Scientist: The target is a plasmid maintenance system killer protein from Coriobacteriaceae, possibly one domain of it: MEILYANGRVKKICTSEKAAHKLFGGDDWLVKALHAKIQALDAAVSLRDILLQPSFHLHPLKNKGRSKLKGYYAIDVKGRSNAWRITLQPLDDNQEPFACTNIDEIAGVVRVVQIEQVSKHYG

The starting design is an 85-residue minibinder: SKEELEEKYEALTVKIAEMREIVGEIREIAEKKGKKAQEKLQEPRDLFQKIREVVVEGDVEEEIKKILKLMQEFQKAVDKFLASQ

Co-folded model of the target and the binder:
Amino acid sequence: MEILYANGRVKKICTSEKAAHKLFGGDDWLVKALHAKIQALDAAVSLRDILLQPSFHLHPLKNKGRSKLKGYYAIDVKGRSNAWRITLQPLDDNQEPFACTNIDEIAGVVRVVQIEQVSKHYG
Amino acid sequence: SKEELEEKYEALTVKIAEMREIVGEIREIAEKKGKKAQEKLQEPRDLFQKIREVVVEGDVEEEIKKILKLMQEFQKAVDKFLASQ
């Protein structure tokens, strides 16, 4: 899939070992796990390939700190017991949000995702 | 400082996310109105893409005045679209 980034900082974290290493406090296994997930996103034909992979744990986000998170999803960086998540937004072929927020309806036609942030999941 | 720059960067990212949602909303309006309305989306779409390119690929600190000017032009383009519907 085509991968877009919310800003240049997020792009550096997802594409540079140095930036990811700084974010993860020197944890090289988290760096490798993050970049493996980014590589899998890049290689996927559509978001459905990610939805069908249980290890990603693709799931919707609801009102996590900001009302703008409608239509946003998270995947695990390393695993469900690890706190780190990749937040992403499915985008259409015009790089605009889908009106429908049901992942089962849109996943097969999602060819573009924007990575919004890499952050710890709380709670 | 780096902390001040990061705060400005996050605020800008939030505003850009809001602008992308606005583009999605006016597109839904234009789809209901027809091709003439859809052609009027090109200006706000182009302005949004210029802003995004500067924030992702450019030097945000050096180009902040350009970004803010483009955001004002984006808002004007959105208002112009809405007024024409």

What is the site like?

Colleague: It spans target strand residues such as Leu4 and Gln114, helical Arg9, and loops around Asn7, Arg66 to Leu69, and Leu91 to Pro97. All structures and binding effects here are predictions, not measurements.

Scientist: The first round changes binder Glu21 to Tyr, in helix 1. What happens?

Colleague: The starting design has no reliable placement on the target, so Glu21 has no known partner. The variant scores below it and is also unplaced, leaving no contacts to explain why.

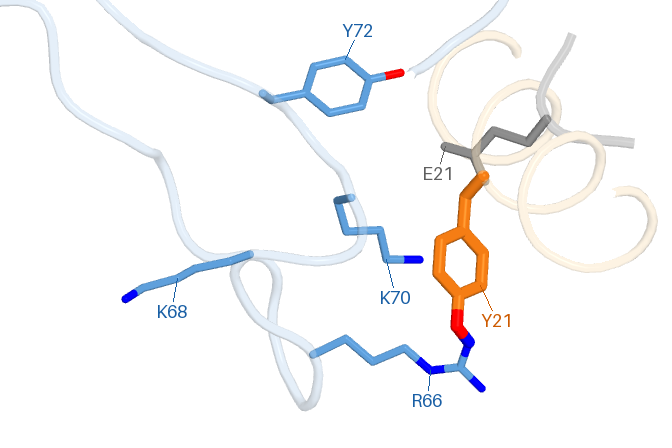
Glu21 to Tyr near target Arg66, Lys68, Lys70 and Tyr72, with the old side chain gray, the new one orange and target residues blue. Only one of the repeated predictions is pictured each time, with dashes for its possible hydrogen bonds; a bond that most other predictions lack is treated as absent in the text.

Scientist: And binder Arg45 to Tyr, in helix 2?

Colleague: Arg45's contacts are equally unknown. Predicted affinity is lower, and the placement stays uncertain.

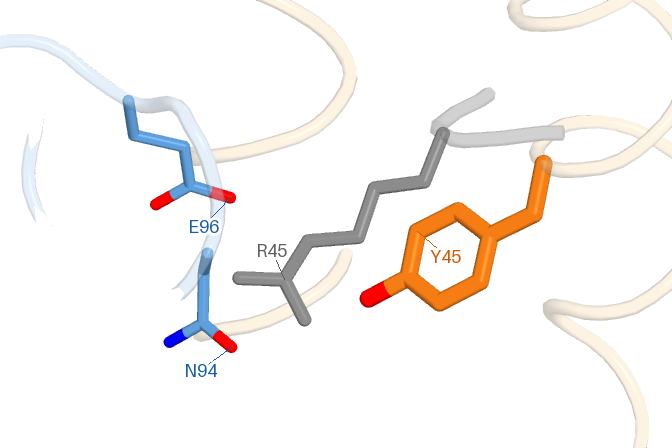
Arg45 to Tyr, with target Asn94 and Glu96.

Scientist: What about binder Arg27 to Lys, in helix 1?

Colleague: Arg27 has no dependable partner either. Lysine scores below the start despite keeping the positive charge, again without a trustworthy pose.

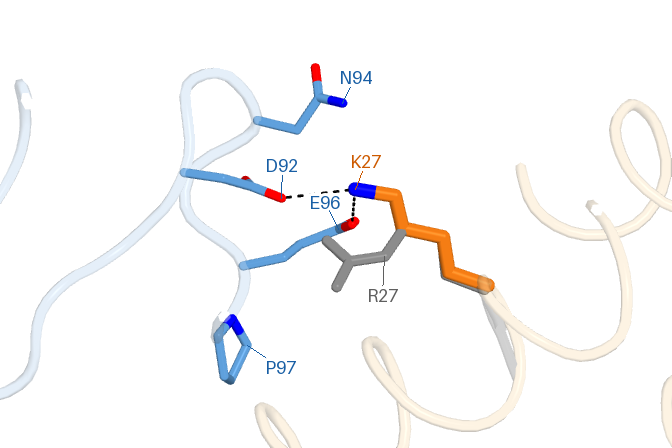
Arg27 to Lys, with target Asp92, Asn94, Glu96 and Pro97.

Scientist: And Arg27 to Leu?

Colleague: This trades the charge for a hydrophobic side chain. Predicted affinity is lower, and the binding mode remains unresolved.

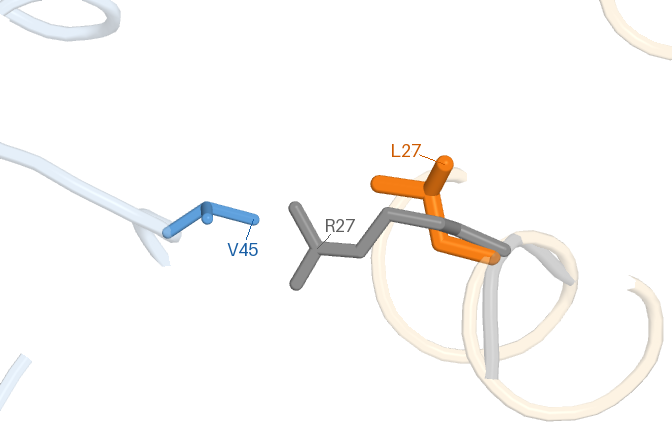
Arg27 to Leu, with target Val45 and the old binder superimposed on the new pose.

Scientist: What does binder Glu57 to Ala do, in helix 2?

Colleague: Glu57 has no assignable contacts. This replacement scores above the start and gives the best design so far. The binder now has a credible pose, though Ala57 makes no lasting target contact. Removing the acid may help indirectly.

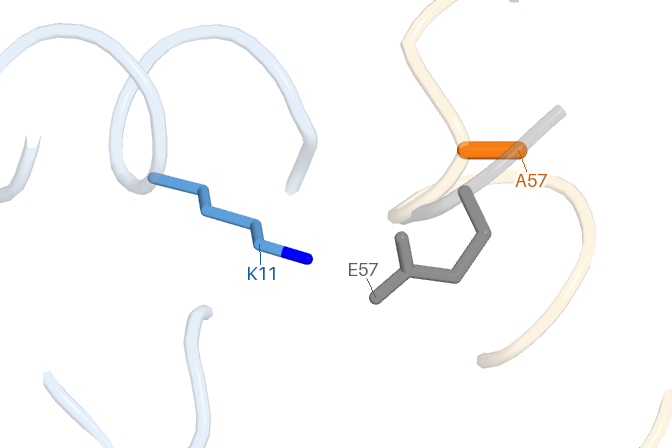
Glu57 to Ala, with target Lys11.

Scientist: On that design, how about binder Glu18 to Tyr, in helix 1?

Colleague: Glu18 has no consistent hold on the target. Predicted affinity is much higher with tyrosine, so it is carried forward. Tyr18 packs against target Leu69, as binder Glu21 now does, and binder Arg52 gains a hydrogen bond to the target's Tyr5 backbone, although binder Arg45 stops packing against target Glu96. The ring probably helps by covering exposed hydrophobic surface.

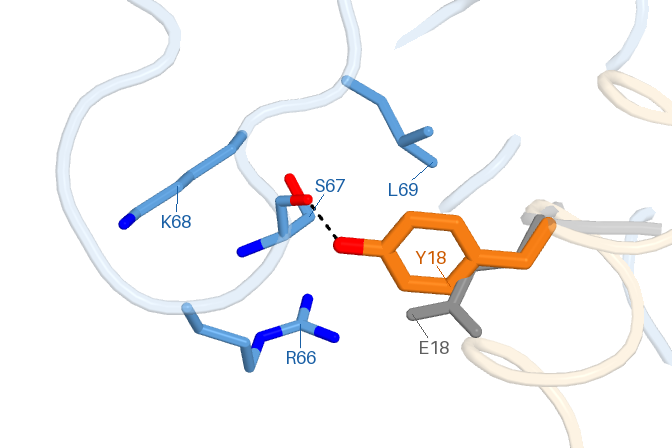
Glu18 to Tyr, with target Arg66, Ser67, Lys68 and Leu69.

Scientist: What follows from binder Val55 to His, in helix 2?

Colleague: Val55 rests against target Asn7 and makes a backbone hydrogen bond with target Gly8. Histidine scores below the best design so far. It keeps both contacts, and binder Tyr9 gains a hydrogen bond to the Gly8 backbone, but binder Arg52 loses its bonds to target Tyr5 and Gln114. The larger ring may shift the helix.

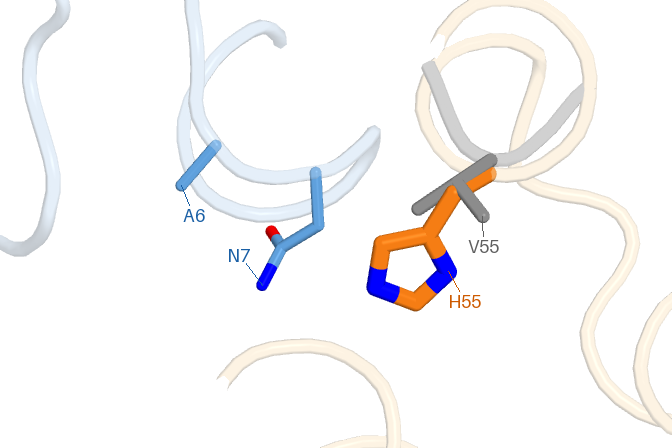
Val55 to His, with target Ala6 and Asn7.

Scientist: And binder Arg52 to Lys, also in helix 2?

Colleague: Arg52 lies against target Leu4 and hydrogen-bonds to target Gln114 and the Tyr5 backbone. Lysine scores far below it, and the binder loses its reliable placement. Charge alone seems insufficient; arginine's broad, flat tip may matter.

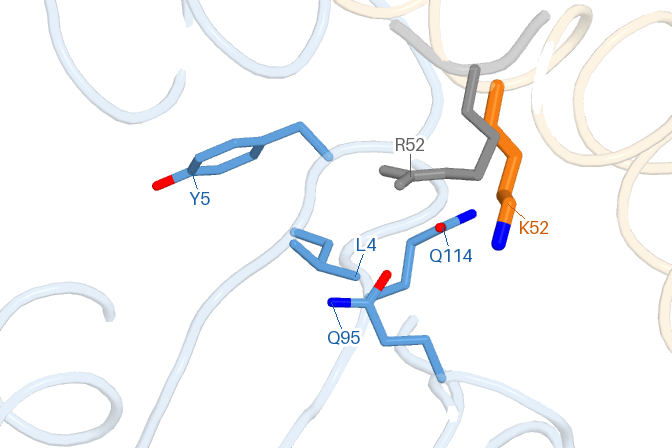
Arg52 to Lys, with target Leu4, Tyr5, Gln95 and Gln114.

Scientist: This round combines binder Tyr9 to Glu and Gly24 to Ala, in helix 1, with Val55 to His. How does it fare?

Colleague: Beforehand, Tyr9 packs against target Asn7 and Arg9, Gly24 only grazes target Pro97, and Val55 contacts Asn7 and Gly8. Predicted affinity is higher, and all three replacements are kept.

Glu9 retains the packing and adds a salt bridge to Arg9, Ala24 settles against Pro97, and binder Thr13 meets target Ala6. His55 keeps Asn7 but not the Gly8 bond, and Arg52 loses its hydrogen bonds. Charge pairing and alanine's methyl group plausibly help, but neither can be credited separately. His55 alone was unfavorable, so it may simply be tolerated here.

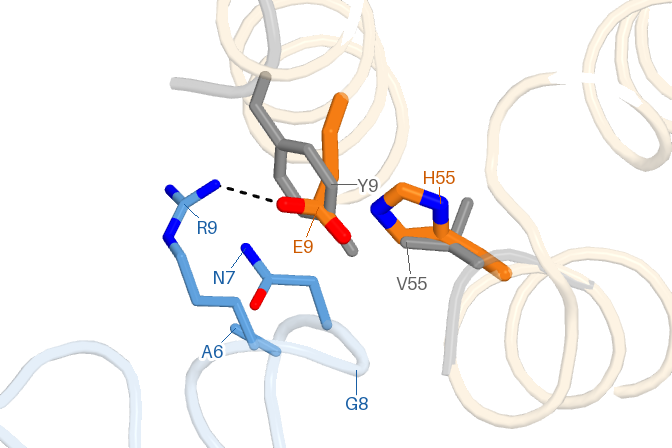
Tyr9 to Glu and Val55 to His, with target Ala6, Asn7, Gly8 and Arg9.

Scientist: What about binder Arg45 to Ser?

Colleague: Arg45 now forms a salt bridge with target Glu96. The variant scores far below the best design so far. Ser45 has no steady target contact, and despite some new contacts elsewhere, binder Val23 leaves Glu96 and binder Arg27 loses its links to target Asp92 and Pro97. Arg45 probably anchors this acidic loop.

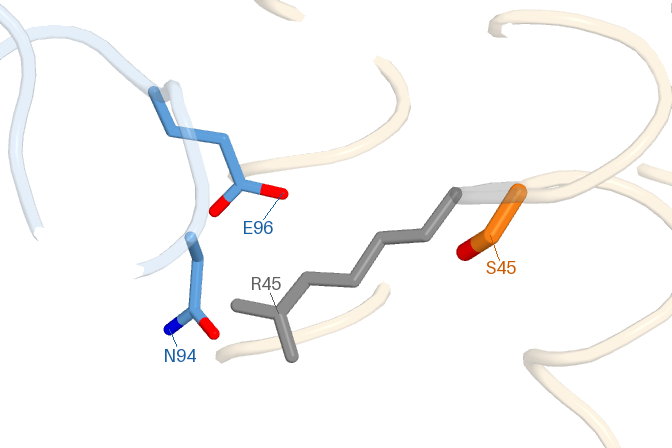
Arg45 to Ser, with target Asn94 and Glu96.

Scientist: And binder Glu21 to Gln?

Colleague: Glu21 leans on target Leu69. Glutamine gives higher predicted affinity and joins the best design so far. It keeps that contact, while binder Tyr18 gains packing against target Ser67. A neutral amide is probably easier than a charge to bury beside leucine.

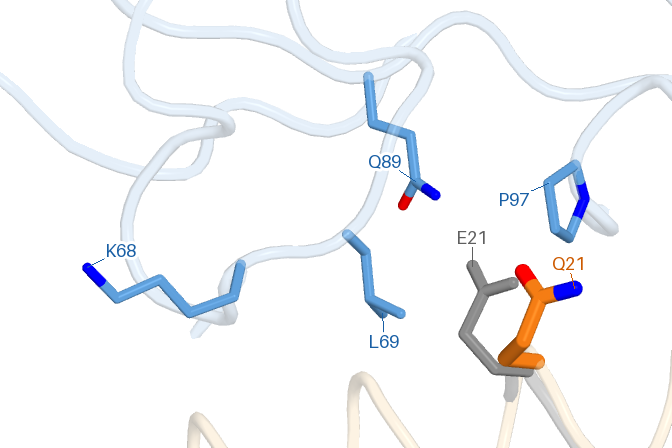
Glu21 to Gln, with target Lys68, Leu69, Gln89 and Pro97.

Scientist: What about binder Tyr18 to Glu, Val23 to Leu and Arg52 to Lys together?

Colleague: Tyr18 packs against target Ser67 and Leu69 and hydrogen-bonds to the Ser67 backbone. Val23, in helix 1, touches target Glu96, and Arg52 touches target Leu4. Predicted affinity is much lower. Glu18 has no stable partner, Leu23 stays on Glu96, and Lys52 hydrogen-bonds to target Gln95 instead. Binder Glu10 and Val14 also stop packing against target Arg66. Earlier rounds cast suspicion on positions 18 and 52, but this one cannot divide the blame.

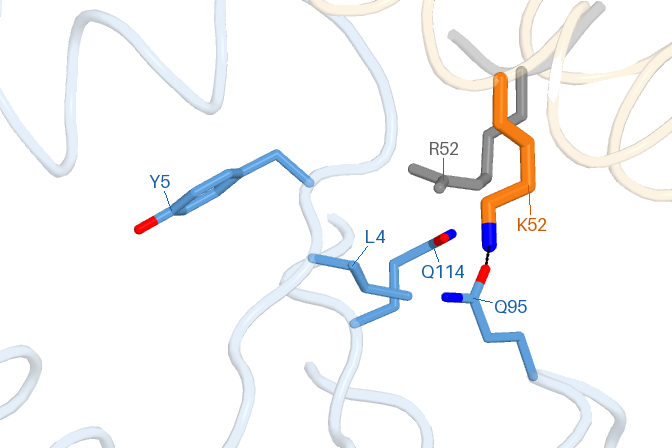
Arg52 to Lys, with target Leu4, Tyr5, Gln95 and Gln114.

Scientist: And Val23 to Leu alone?

Colleague: Starting from the same Glu96 contact, predicted affinity is essentially unchanged, so valine stays. Leucine also packs there, suggesting room for either. Binder Glu10 and Val14 lose their contacts with target Arg66, including a salt bridge, at no evident net cost.

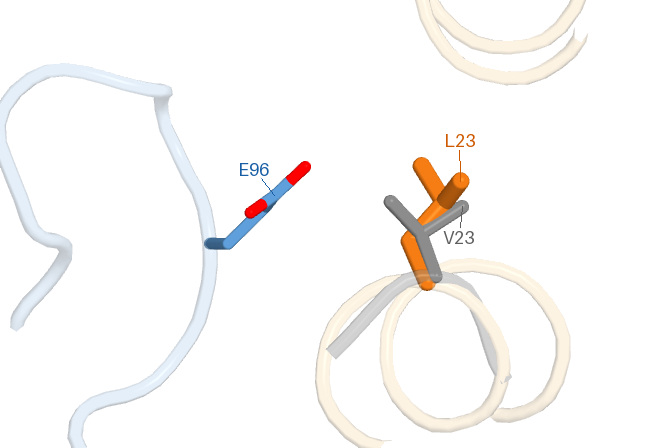
Val23 to Leu, with target Glu96.

Scientist: How about binder Lys8 to Ala, Val14 to Ala and Tyr18 to Glu, all in helix 1?

Colleague: Lys8 has no regular partner, Val14 packs against target Arg66 and Ser67, and Tyr18 covers Ser67 and Leu69. The combination scores below the best design so far. Neither alanine makes a lasting contact, and binder Glu10 lets go of Arg66. Glu18 forms a salt bridge with target Lys68, which apparently cannot make up for the lost packing, though no replacement is isolated here.

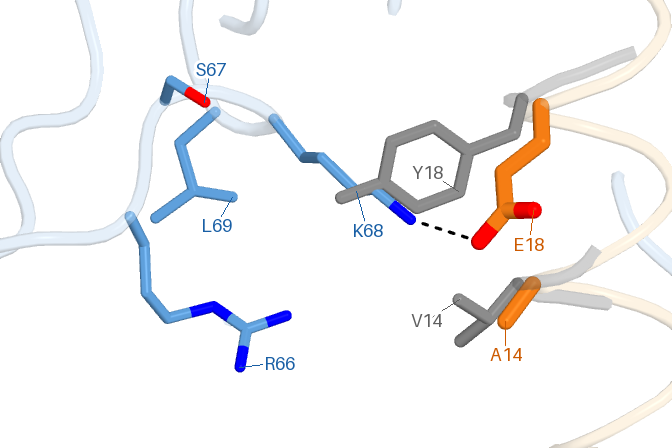
Tyr18 to Glu and Val14 to Ala, with target Arg66, Ser67, Lys68 and Leu69.

Scientist: What does Arg52 to Lys do alone in the current design?

Colleague: Here Arg52 just packs against target Leu4. Predicted affinity is lower with lysine, even though it hydrogen-bonds to target Gln114 and the Tyr5 backbone. The Leu4 contact goes, as does packing of binder Glu10 against target Arg66 and binder Arg45 against target Asn94. Arginine's packing may therefore matter more than those hydrogen bonds.

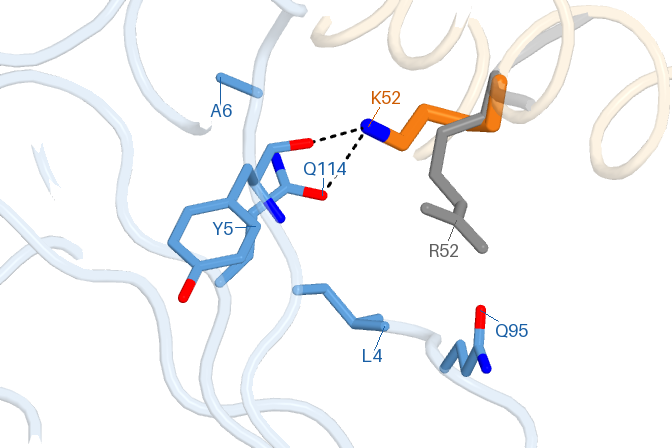
Arg52 to Lys, with target Leu4, Tyr5, Ala6, Gln95 and Gln114.

Scientist: And binder Glu9 to Asp?

Colleague: Glu9 touches target Asn7 and forms a salt bridge with target Arg9. The two versions score about level, so glutamate stays. Asp9 keeps the bridge and packs against Arg9 rather than Asn7, while binder His55 gains a hydrogen bond to the target's Ala6 backbone. The charge seems to matter more than the length.

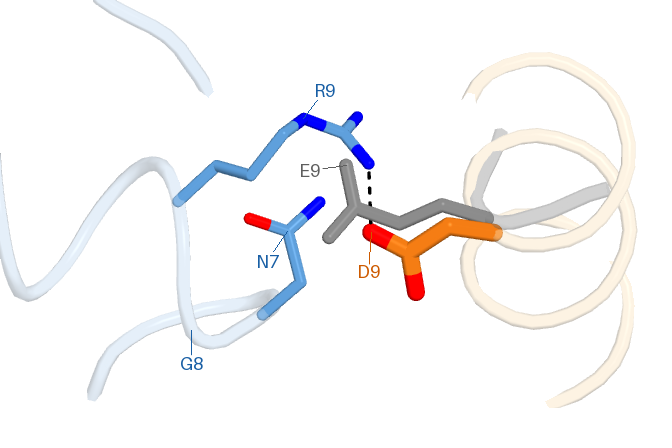
Glu9 to Asp, with target Asn7, Gly8 and Arg9.

Scientist: Which design is best overall?

Colleague: The one carrying Tyr9 to Glu, Glu18 to Tyr, Glu21 to Gln, Gly24 to Ala, Val55 to His and Glu57 to Ala. It scores far above the start, with a confidently predicted interface: SKEELEEKEEALTVKIAYMRQIVAEIREIAEKKGKKAQEKLQEPRDLFQKIREVHVAGDVEEEIKKILKLMQEFQKAVDKFLASQ

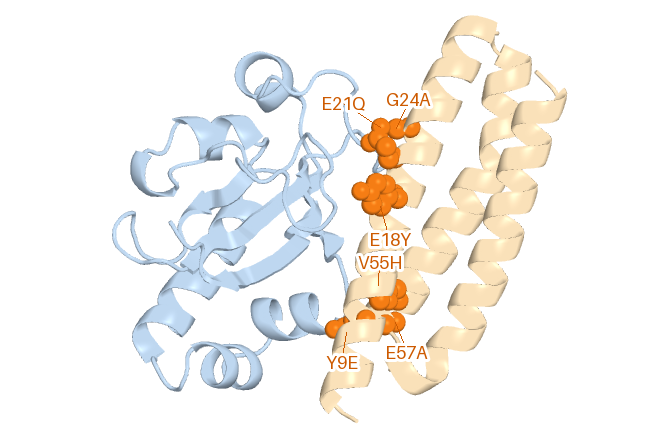
The final complex, with the target pale blue, the binder pale orange and side chains that differ from the start as orange spheres.

Scientist: So what does this target want from a binder?

Colleague: The predictions favor an aromatic ring at binder position 18 and neutral glutamine at 21, both against target Leu69. They favor arginine at 45 for target Glu96, and at 52 for target Leu4. Binder Arg27 pairs with target Asp92 and Glu96, while binder Arg20, never varied, packs against target Leu91 and Pro97.

Either acid at binder position 9 suits target Arg9, and Ala24 fits against target Pro97, though their benefit appears only in combination. Position 23 accepts valine or leucine, and alanine is preferred to glutamate at 57.

The predictions argue against acids at binder positions 18 and 21, serine at 45 and lysine at 52. They also caution against assuming that a new salt bridge or hydrogen bond repays lost packing.